Researcher: The target is a DUF1801 domain-containing protein from Roseibium, with this sequence: MDQEATADRQPYAEMPDPVQPVADYLSGCPAAVRKGLMDLRALGYQVAGEDARIGPLHETLKWGEPSYLTDVTRSGTTLRLAAKKTMPDTYGLFFNCRTSIAERVTDLYPNTFVFDGKRGLLFSAGRELPVEEVKACISLVLTYRLGGLF

The starting design is an 82-residue minibinder: MSERGRRRLRRYRKLRAAIRRAKRRIRDPELTRRYDRLMRLVERVMRTLGGPDAPSELSGALFQEQRDLEIKLAEYRRRRAR

This is the structural model for those sequences.
Amino acid sequence: MDQEATADRQPYAEMPDPVQPVADYLSGCPAAVRKGLMDLRALGYQVAGEDARIGPLHETLKWGEPSYLTDVTRSGTTLRLAAKKTMPDTYGLFFNCRTSIAERVTDLYPNTFVFDGKRGLLFSAGRELPVEEVKACISLVLTYRLGGLF
Amino acid sequence: MSERGRRRLRRYRKLRAAIRRAKRRIRDPELTRRYDRLMRLVERVMRTLGGPDAPSELSGALFQEQRDLEIKLAEYRRRRAR
């Protein structure tokens, strides 16, 4: 009896299925963490689809973690989506700690996120994402090389 | 003002300059009106940066509008490129 599973459909129909290595990674995650990572992934493709400057995302594994590159346009820095395995029921989106992204996100949304130092944002599995704020952060990552005004 | 505050101010000044540059290249009246509204938001935020209660909602709202306009501008330029 799996009718409830179909209610879980993504509203974003042009999102591609995960490439096999990413699908394997996700299948190894606890269900709530997998759902959170899939939600972040959907927002990543939504941001890219809404902003032609980003172009196609190259999905792969980097250091064993789902990674999204703007290698066609070179508009941004790498977006990584991963479980935070050292913390229970925790996952996140990550970016190079040498960027200014964490500082910029703090300036824009001082009370919204839990940070992993300068390298990422952390989320608790099972809680709703602040969608617009997460999309803004993903946009900062994927347009980072454009010299974004923020 | 703190070093972080100085960095924020520099970013808003750069945004203001970028808005002026974008407007010089736009012939679409609706995009021009939206950039005028964005400029007013930038100036409001800049007036509050030294205050104790600069609201995060104003910064986030500005960024959301800025992002939307950057996307629209890129689409506008693609339609004009031949």

How does it sit?

Modeller: Every structure and outcome here is a computed prediction, not a measurement. On the binder's first helix, Arg4, Arg7 and Arg11 form salt bridges with an acidic patch, target Glu103 and Asp107, while binder Tyr12 and Leu15 meet target Phe150 and Leu149. On its third helix, Phe63 rests against target Leu108, Ala136 and Phe150, and binder Glu70, Ile71 and Ala74 lie by target Asp51 and Arg53. This design is our initial reference, meaning the best so far, on which each trial builds.

Researcher: What do A18L and R67L do together?

Modeller: Binder Ala18 grazes target Leu149, and binder Arg67 brushes target Val47, Lys135, Ala136 and Ser139. The predicted effect is strongly negative. No reliable pose emerges, and the two edits cannot be judged separately.

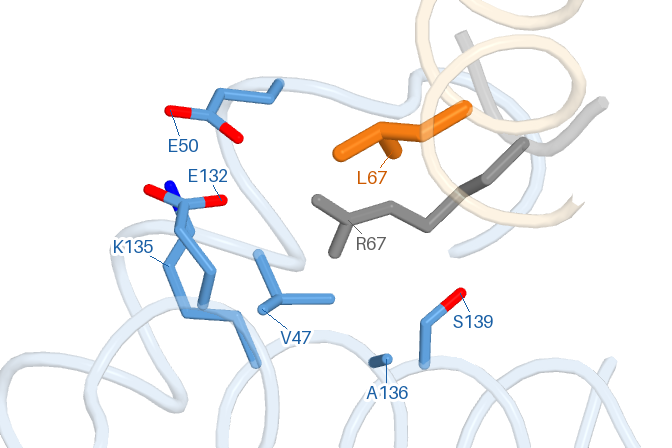
R67L overlaid on the reference pose near target Val47, Lys135, Ala136 and Ser139, with the old side chain gray, the new one orange and target residues blue. Only one of the repeated predictions is pictured each time, with dashes for its possible hydrogen bonds; only those that persist from model to model count as bonds in the text.

Researcher: And R67I alone?

Modeller: This replaces the same lightly engaged arginine, and it underperforms badly in silico. The binder has no dependable placement. Position 67 may need a polar side chain, since charged and polar target groups lie nearby.

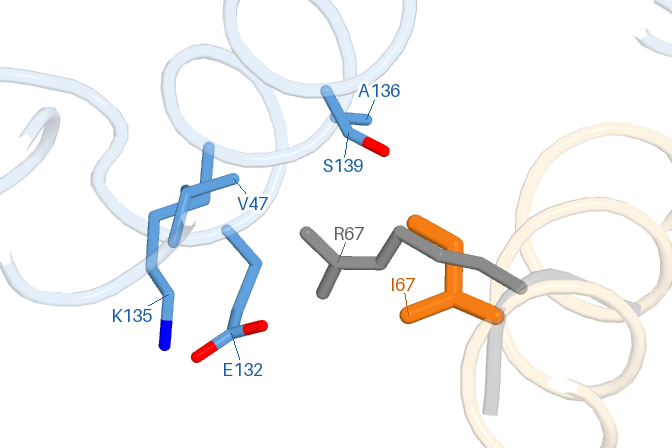
R67I overlaid on the reference pose near target Val47, Lys135, Ala136 and Ser139.

Researcher: What about L62I?

Modeller: Leu62, on the binder's third helix, just reaches target Phe150. The prediction is essentially unchanged, so the reference stays. Isoleucine makes the same faint contact, suggesting a peripheral position, although binder Arg7 stops packing against target Glu103.

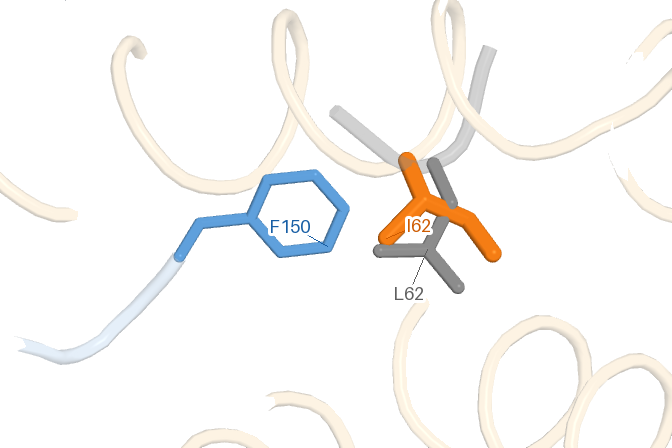
L62I beside target Phe150.

Researcher: What happens with E70K?

Modeller: Binder Glu70 forms a salt bridge with target Arg53. Reversing its charge has a positive predicted effect, and this becomes the reference. Lys70 only skims target Arg53, Gly147, Gly148 and Phe150, but the pose shifts. Binder Arg7 replaces Arg4 in a salt bridge to target Asp107, while binder Arg8 and Arg11 gain packing against target Pro110 and Asp107, respectively. The benefit may come from this reseating more than from the lysine's own contacts.

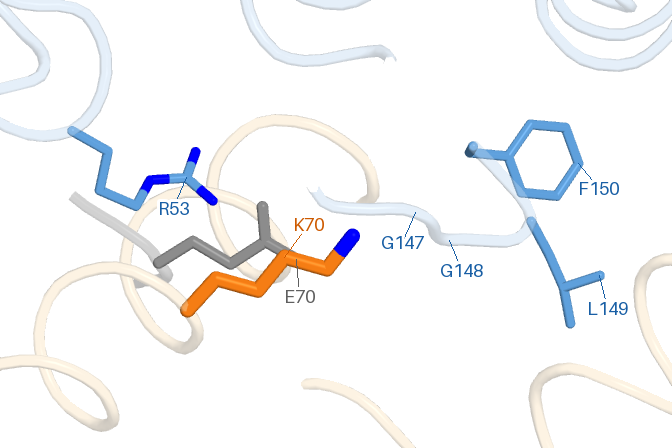
E70K with target Arg53 and Gly147 through Phe150.

Researcher: How do R8L and Q66E fare?

Modeller: Binder Arg8 hydrogen-bonds to the backbone of target Asp107 and lies against that residue and Pro110. Binder Gln66 rests on target Phe150 and bonds to its backbone. The pair substantially underperforms in silico. Leu8 keeps only the Asp107 packing, Glu66 has no lasting contact, and binder Arg11 loses some packing too. Neither new side chain can donate the former hydrogen bonds, a plausible cause.

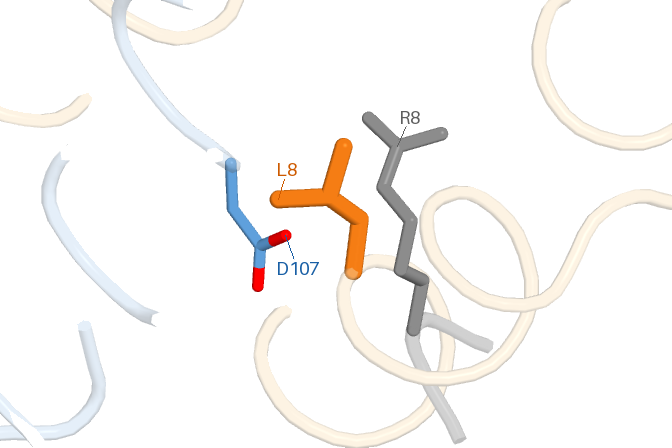
R8L beside target Asp107, with the old binder overlaid on the new pose.

Researcher: What about R11Y with F63I?

Modeller: Binder Arg11 bridges target Glu103 and Asp107, bonds to the Leu149 backbone and contacts Phe150, despite lying against the like-charged target Arg104. Binder Phe63 nestles among target Leu108, Ala136, Ser139, Leu140 and Phe150. The predicted effect is severely negative, with no trustworthy pose. Two apparent anchors change at once, so either could be responsible.

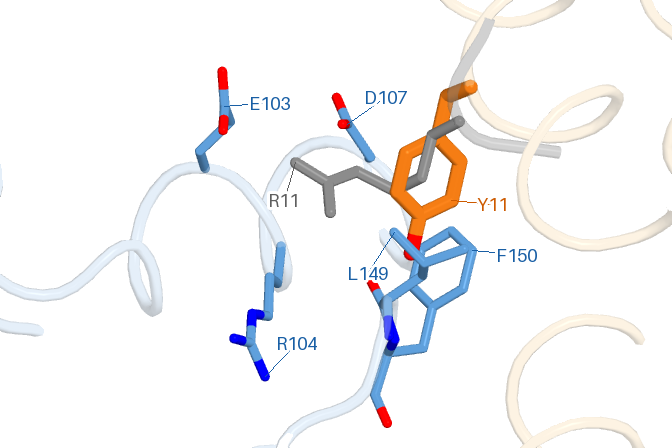
R11Y overlaid on the reference pose near target Glu103, Arg104, Asp107, Leu149 and Phe150.

Researcher: And G60V?

Modeller: Gly60, on the binder's third helix, lightly touches target Tyr109. In silico, valine underperforms by a wide margin. The complex is left uncertain, perhaps because a branched, nonpolar side chain fits poorly where the helix approaches the tyrosine.

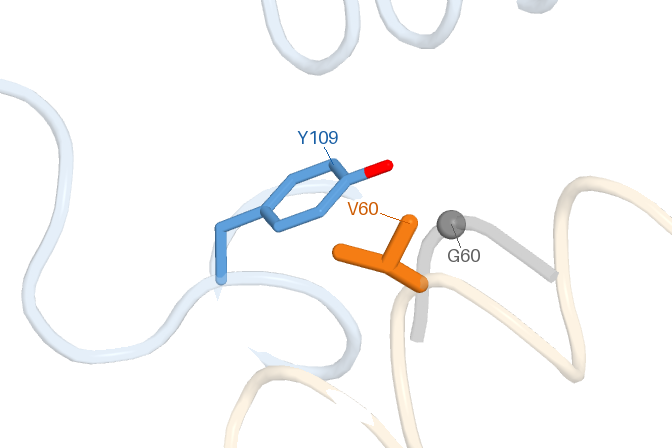
G60V beside target Tyr109.

Researcher: What do R4H and R7A give?

Modeller: Binder Arg4 now only grazes target Thr106 and Pro110, whereas binder Arg7 pairs with target Glu103 and Asp107. They give a large negative predicted effect. No convincing pose remains. Losing the Arg7 salt bridges seems a likely cause, but this trial does not isolate it.

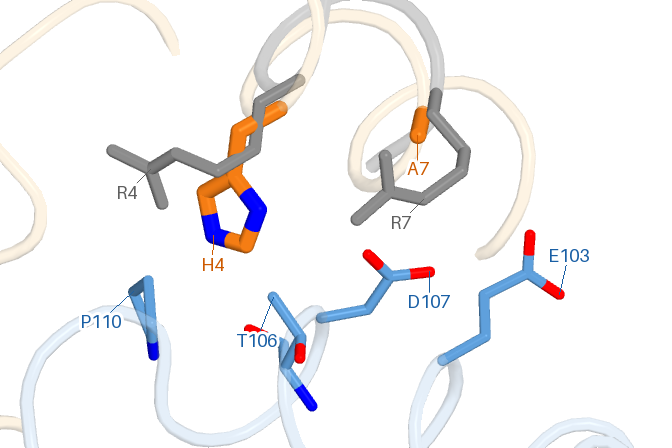
R7A and R4H overlaid on the reference pose near target Glu103, Thr106, Asp107 and Pro110.

Researcher: And R4H with R7E?

Modeller: The same arginine contacts are at stake, and the variant again greatly underperforms in silico, without a reliable placement. Glutamate would face two target acids and probably be repelled, though the shared R4H edit could contribute in both trials.

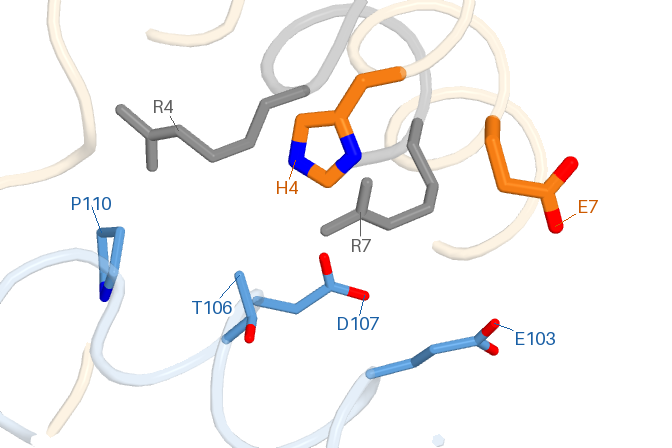
R7E and R4H with target Glu103, Thr106, Asp107 and Pro110.

Researcher: What does Q66E do by itself?

Modeller: Binder Gln66 supplies a hydrogen bond to the backbone of target Phe150. The predicted effect is sharply negative, and the binder cannot be placed with confidence. Glutamate has nearly the same shape, so the likely trouble is its negative charge or the loss of the amide donor.

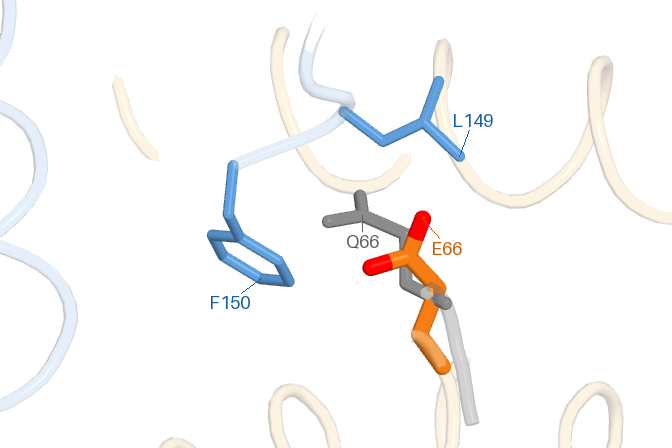
Q66E beside target Leu149 and Phe150.

Researcher: How about F63W?

Modeller: Binder Phe63 occupies the largely hydrophobic patch around target Leu108, Ala136 and Leu140. Tryptophan underperforms heavily in silico. With no credible pose to inspect, I can only infer that its double ring is too bulky.

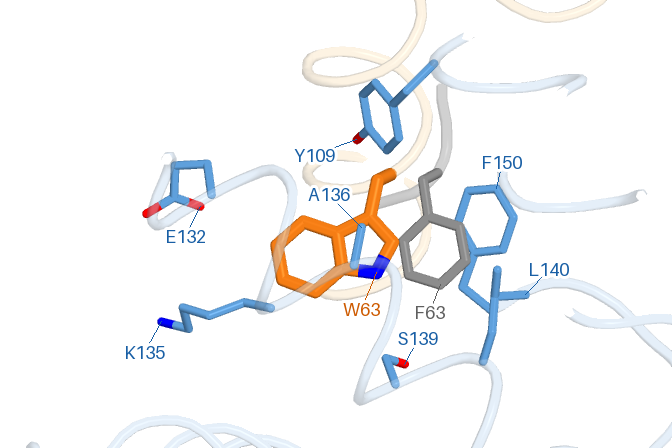
F63W with target Tyr109, Ala136, Ser139, Leu140 and Phe150.

Researcher: What comes of K14L and I71K?

Modeller: Binder Lys14, on the first helix, leans on target Leu149, and binder Ile71 on target Asp51 and Arg53. Together the edits have a very negative predicted effect and leave the pose unresolved. Lys71 might be repelled by target Arg53, but K14L could matter as much.

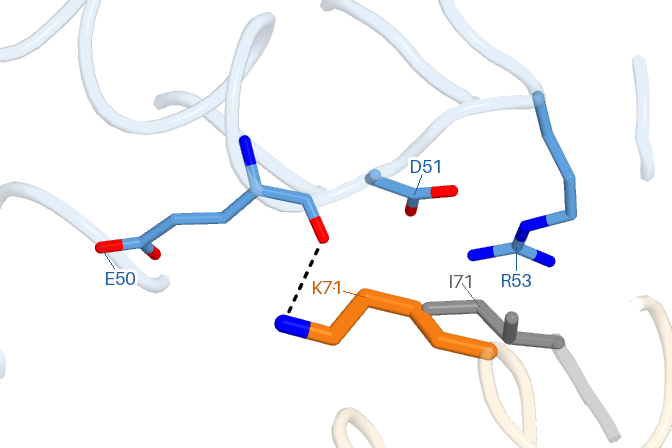
I71K near target Glu50, Asp51 and Arg53.

Researcher: And R8K with G60A?

Modeller: Binder Arg8 holds the backbone of target Asp107 and touches Pro110, while binder Gly60 sits by target Tyr109. This variant falls far short of the reference in silico and yields no dependable complex. Lysine may not reproduce arginine's hydrogen bonding, or alanine's methyl may be unwelcome beside the tyrosine.

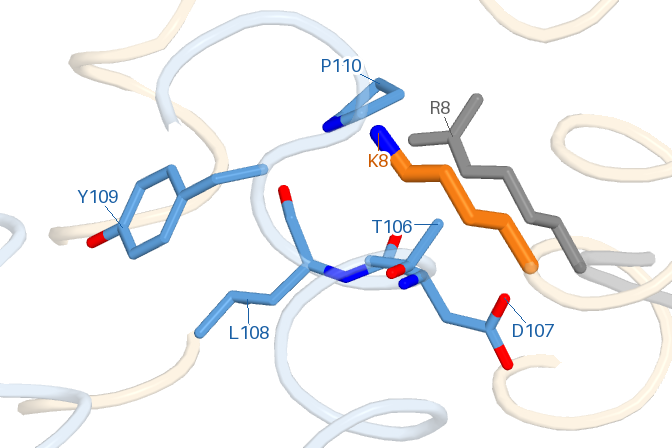
R8K overlaid on the reference pose near target Thr106 through Pro110.

Researcher: What about G60S with D68S?

Modeller: Binder Gly60 has only its faint contact with target Tyr109, and Asp68, on the same helix, has no steady partner. The predicted effect is strongly positive, and both edits enter the reference. Ser60 hydrogen-bonds to target Tyr109, and binder Ser56 gains packing against that ring, while Ser68 stays unengaged. A small polar group may thus suit a spot where valine does not, though removing the charge at 68 could also help.

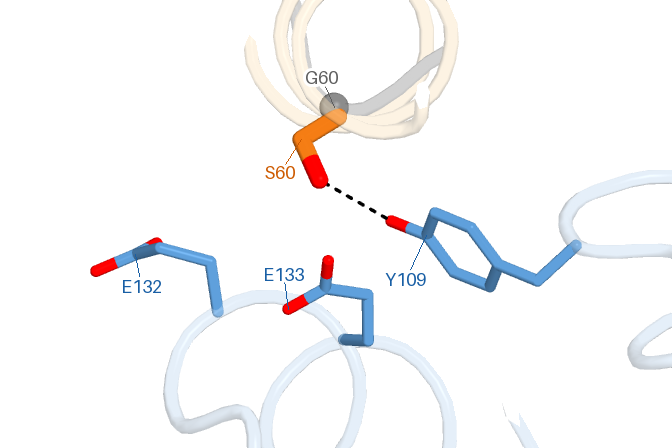
G60S with target Tyr109, Glu132 and Glu133.

Researcher: What do F63Y and Q64R do?

Modeller: Binder Phe63 still contacts target Leu108, Ala136, Ser139, Leu140 and Phe150, and binder Gln64 scarcely reaches target Glu132. The pair outperforms the reference in silico and is carried forward. Tyr63 keeps the ring's packing and adds a hydrogen bond to target Ser139, while Arg64 forms a salt bridge with target Glu132. Each supplies a complementary polar partner, so either or both may explain the gain.

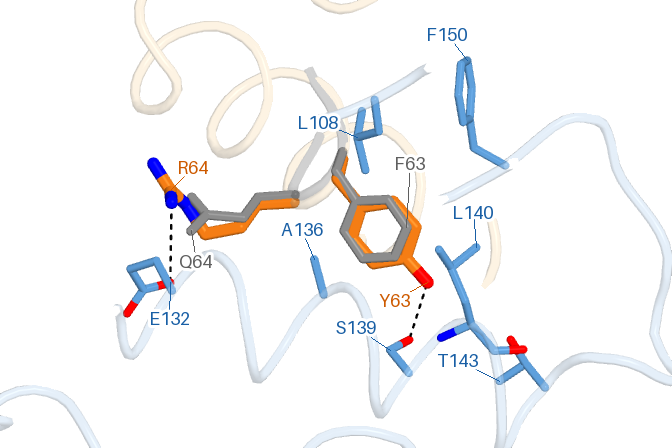
F63Y and Q64R with target Leu108, Glu132, Ala136, Ser139, Leu140 and Phe150.

Researcher: How do S60V and Q66E fare?

Modeller: Binder Ser60 bonds to target Tyr109, and binder Gln66 to the backbone of target Phe150. Replacing both has a strongly negative predicted effect. Val60 packs against target Leu108 and Tyr109 without the hydrogen bond, and Glu66 is modelled bonding to the backbone of target Leu149 and Phe150. The pose shifts, so target Asp107 gains salt bridges to binder Arg4 and Arg8 but loses its Arg7 bridge and its backbone bond to Arg8. The new contacts apparently fail to compensate, consistent with the earlier single edits to Val60 and Glu66.

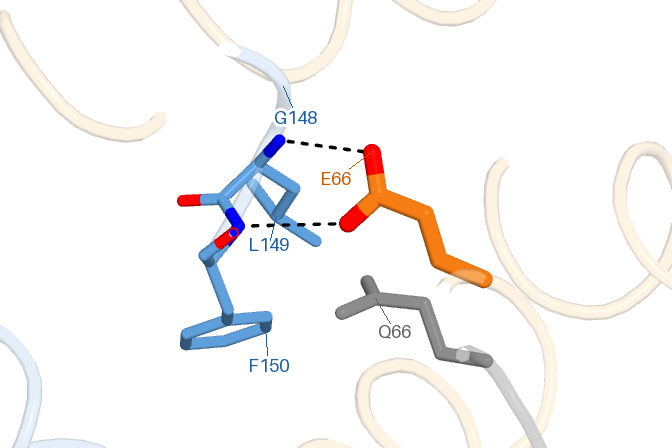
Q66E with target Gly148, Leu149 and Phe150.

Researcher: And A22L with R80M?

Modeller: Neither Ala22 on the binder's first helix nor Arg80 on its third has a steady target contact. The variant underperforms considerably in silico. The new residues also stay clear of the target, yet the pose moves: binder Arg4, Arg8 and Arg11 lose some packing, while Arg4 gains a salt bridge to target Asp107. The contacts do not explain why these edits cause that shift.

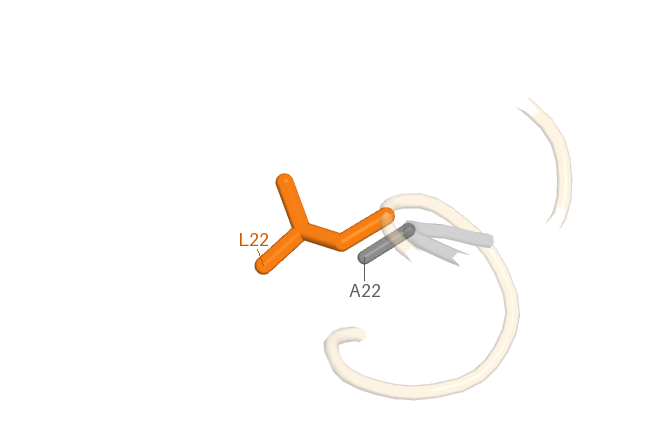
A22L with the old binder overlaid on the new pose and no target residue near enough to draw.

Researcher: What does A74F do?

Modeller: Binder Ala74 rests against target Arg53. The predicted effect is neutral, and the edit is not kept. Phe74 reaches target Ala52 as well. Binder Arg67 gains a bond to the backbone of target Val47 and a salt bridge with Asp51, but also nears the positive target Arg53, so gains and costs may cancel.

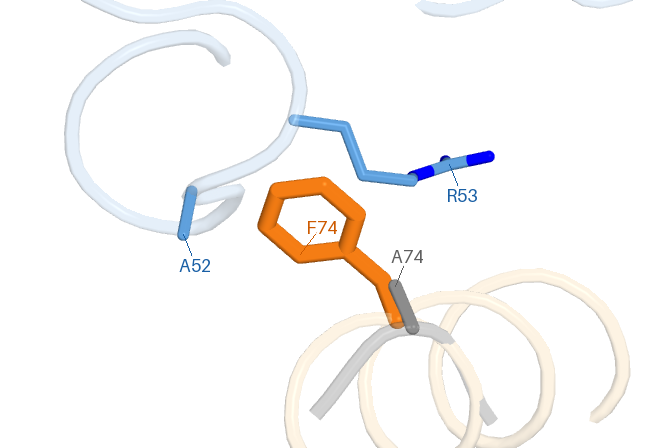
A74F beside target Ala52 and Arg53.

Researcher: And R67H together with A74F?

Modeller: In the reference, binder Arg67 pairs with target Glu50, and binder Ala74 touches target Arg53. The variant performs about equally in silico, so the reference stands. His67 hydrogen-bonds to target Asp51 and Ser139, and Phe74 again covers target Ala52 and Arg53. Those bonds may replace the lost salt bridge, something leucine and isoleucine side chains cannot offer.

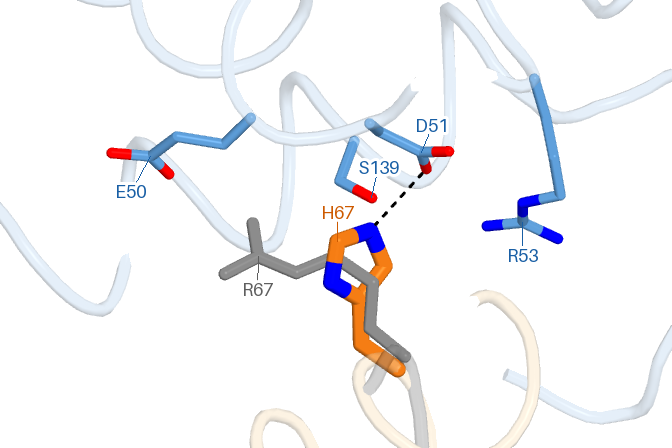
R67H with target Glu50, Asp51, Arg53 and Ser139.

Researcher: Which design is best overall?

Modeller: The one carrying E70K, G60S, D68S, F63Y and Q64R. It far outperforms the start in silico, and its interface is predicted with confidence. Its sequence is: MSERGRRRLRRYRKLRAAIRRAKRRIRDPELTRRYDRLMRLVERVMRTLGGPDAPSELSSALYREQRSLKIKLAEYRRRRAR

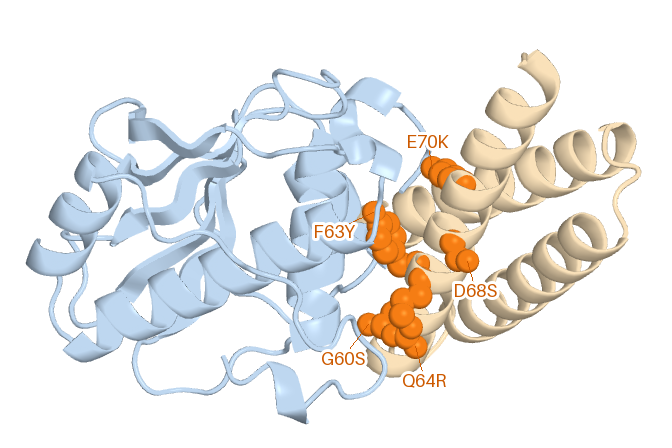
The final complex, with the target pale blue, the binder pale orange and side chains that differ from the start as orange spheres.

Researcher: So what does this target want from a binder?

Modeller: On the binder's first helix, the predictions favor arginines at 7, 8 and 11 facing the acidic patch of target Glu103 and Asp107, with binder Tyr12, Lys14 and Leu15 covering target Leu149 and Phe150.

On the third helix, they favor a single aromatic ring at 63, with tyrosine able to bond to target Ser139. Around it, the best design has a small hydroxyl side chain at 60 for target Tyr109, a positive charge at 64 for target Glu132 and a neutral amide at 66 for the backbone of target Phe150. The gains at 60, 63 and 64 all come from paired edits, so their individual shares are unknown. Position 67 suits arginine or histidine, and 70 does better with lysine than glutamate.

The predictions argue against valine at 60, tryptophan at 63, glutamate at 66 and aliphatic side chains at 67. They also counsel caution in replacing the first helix's interface arginines, or in assuming that residues away from the target are free to change.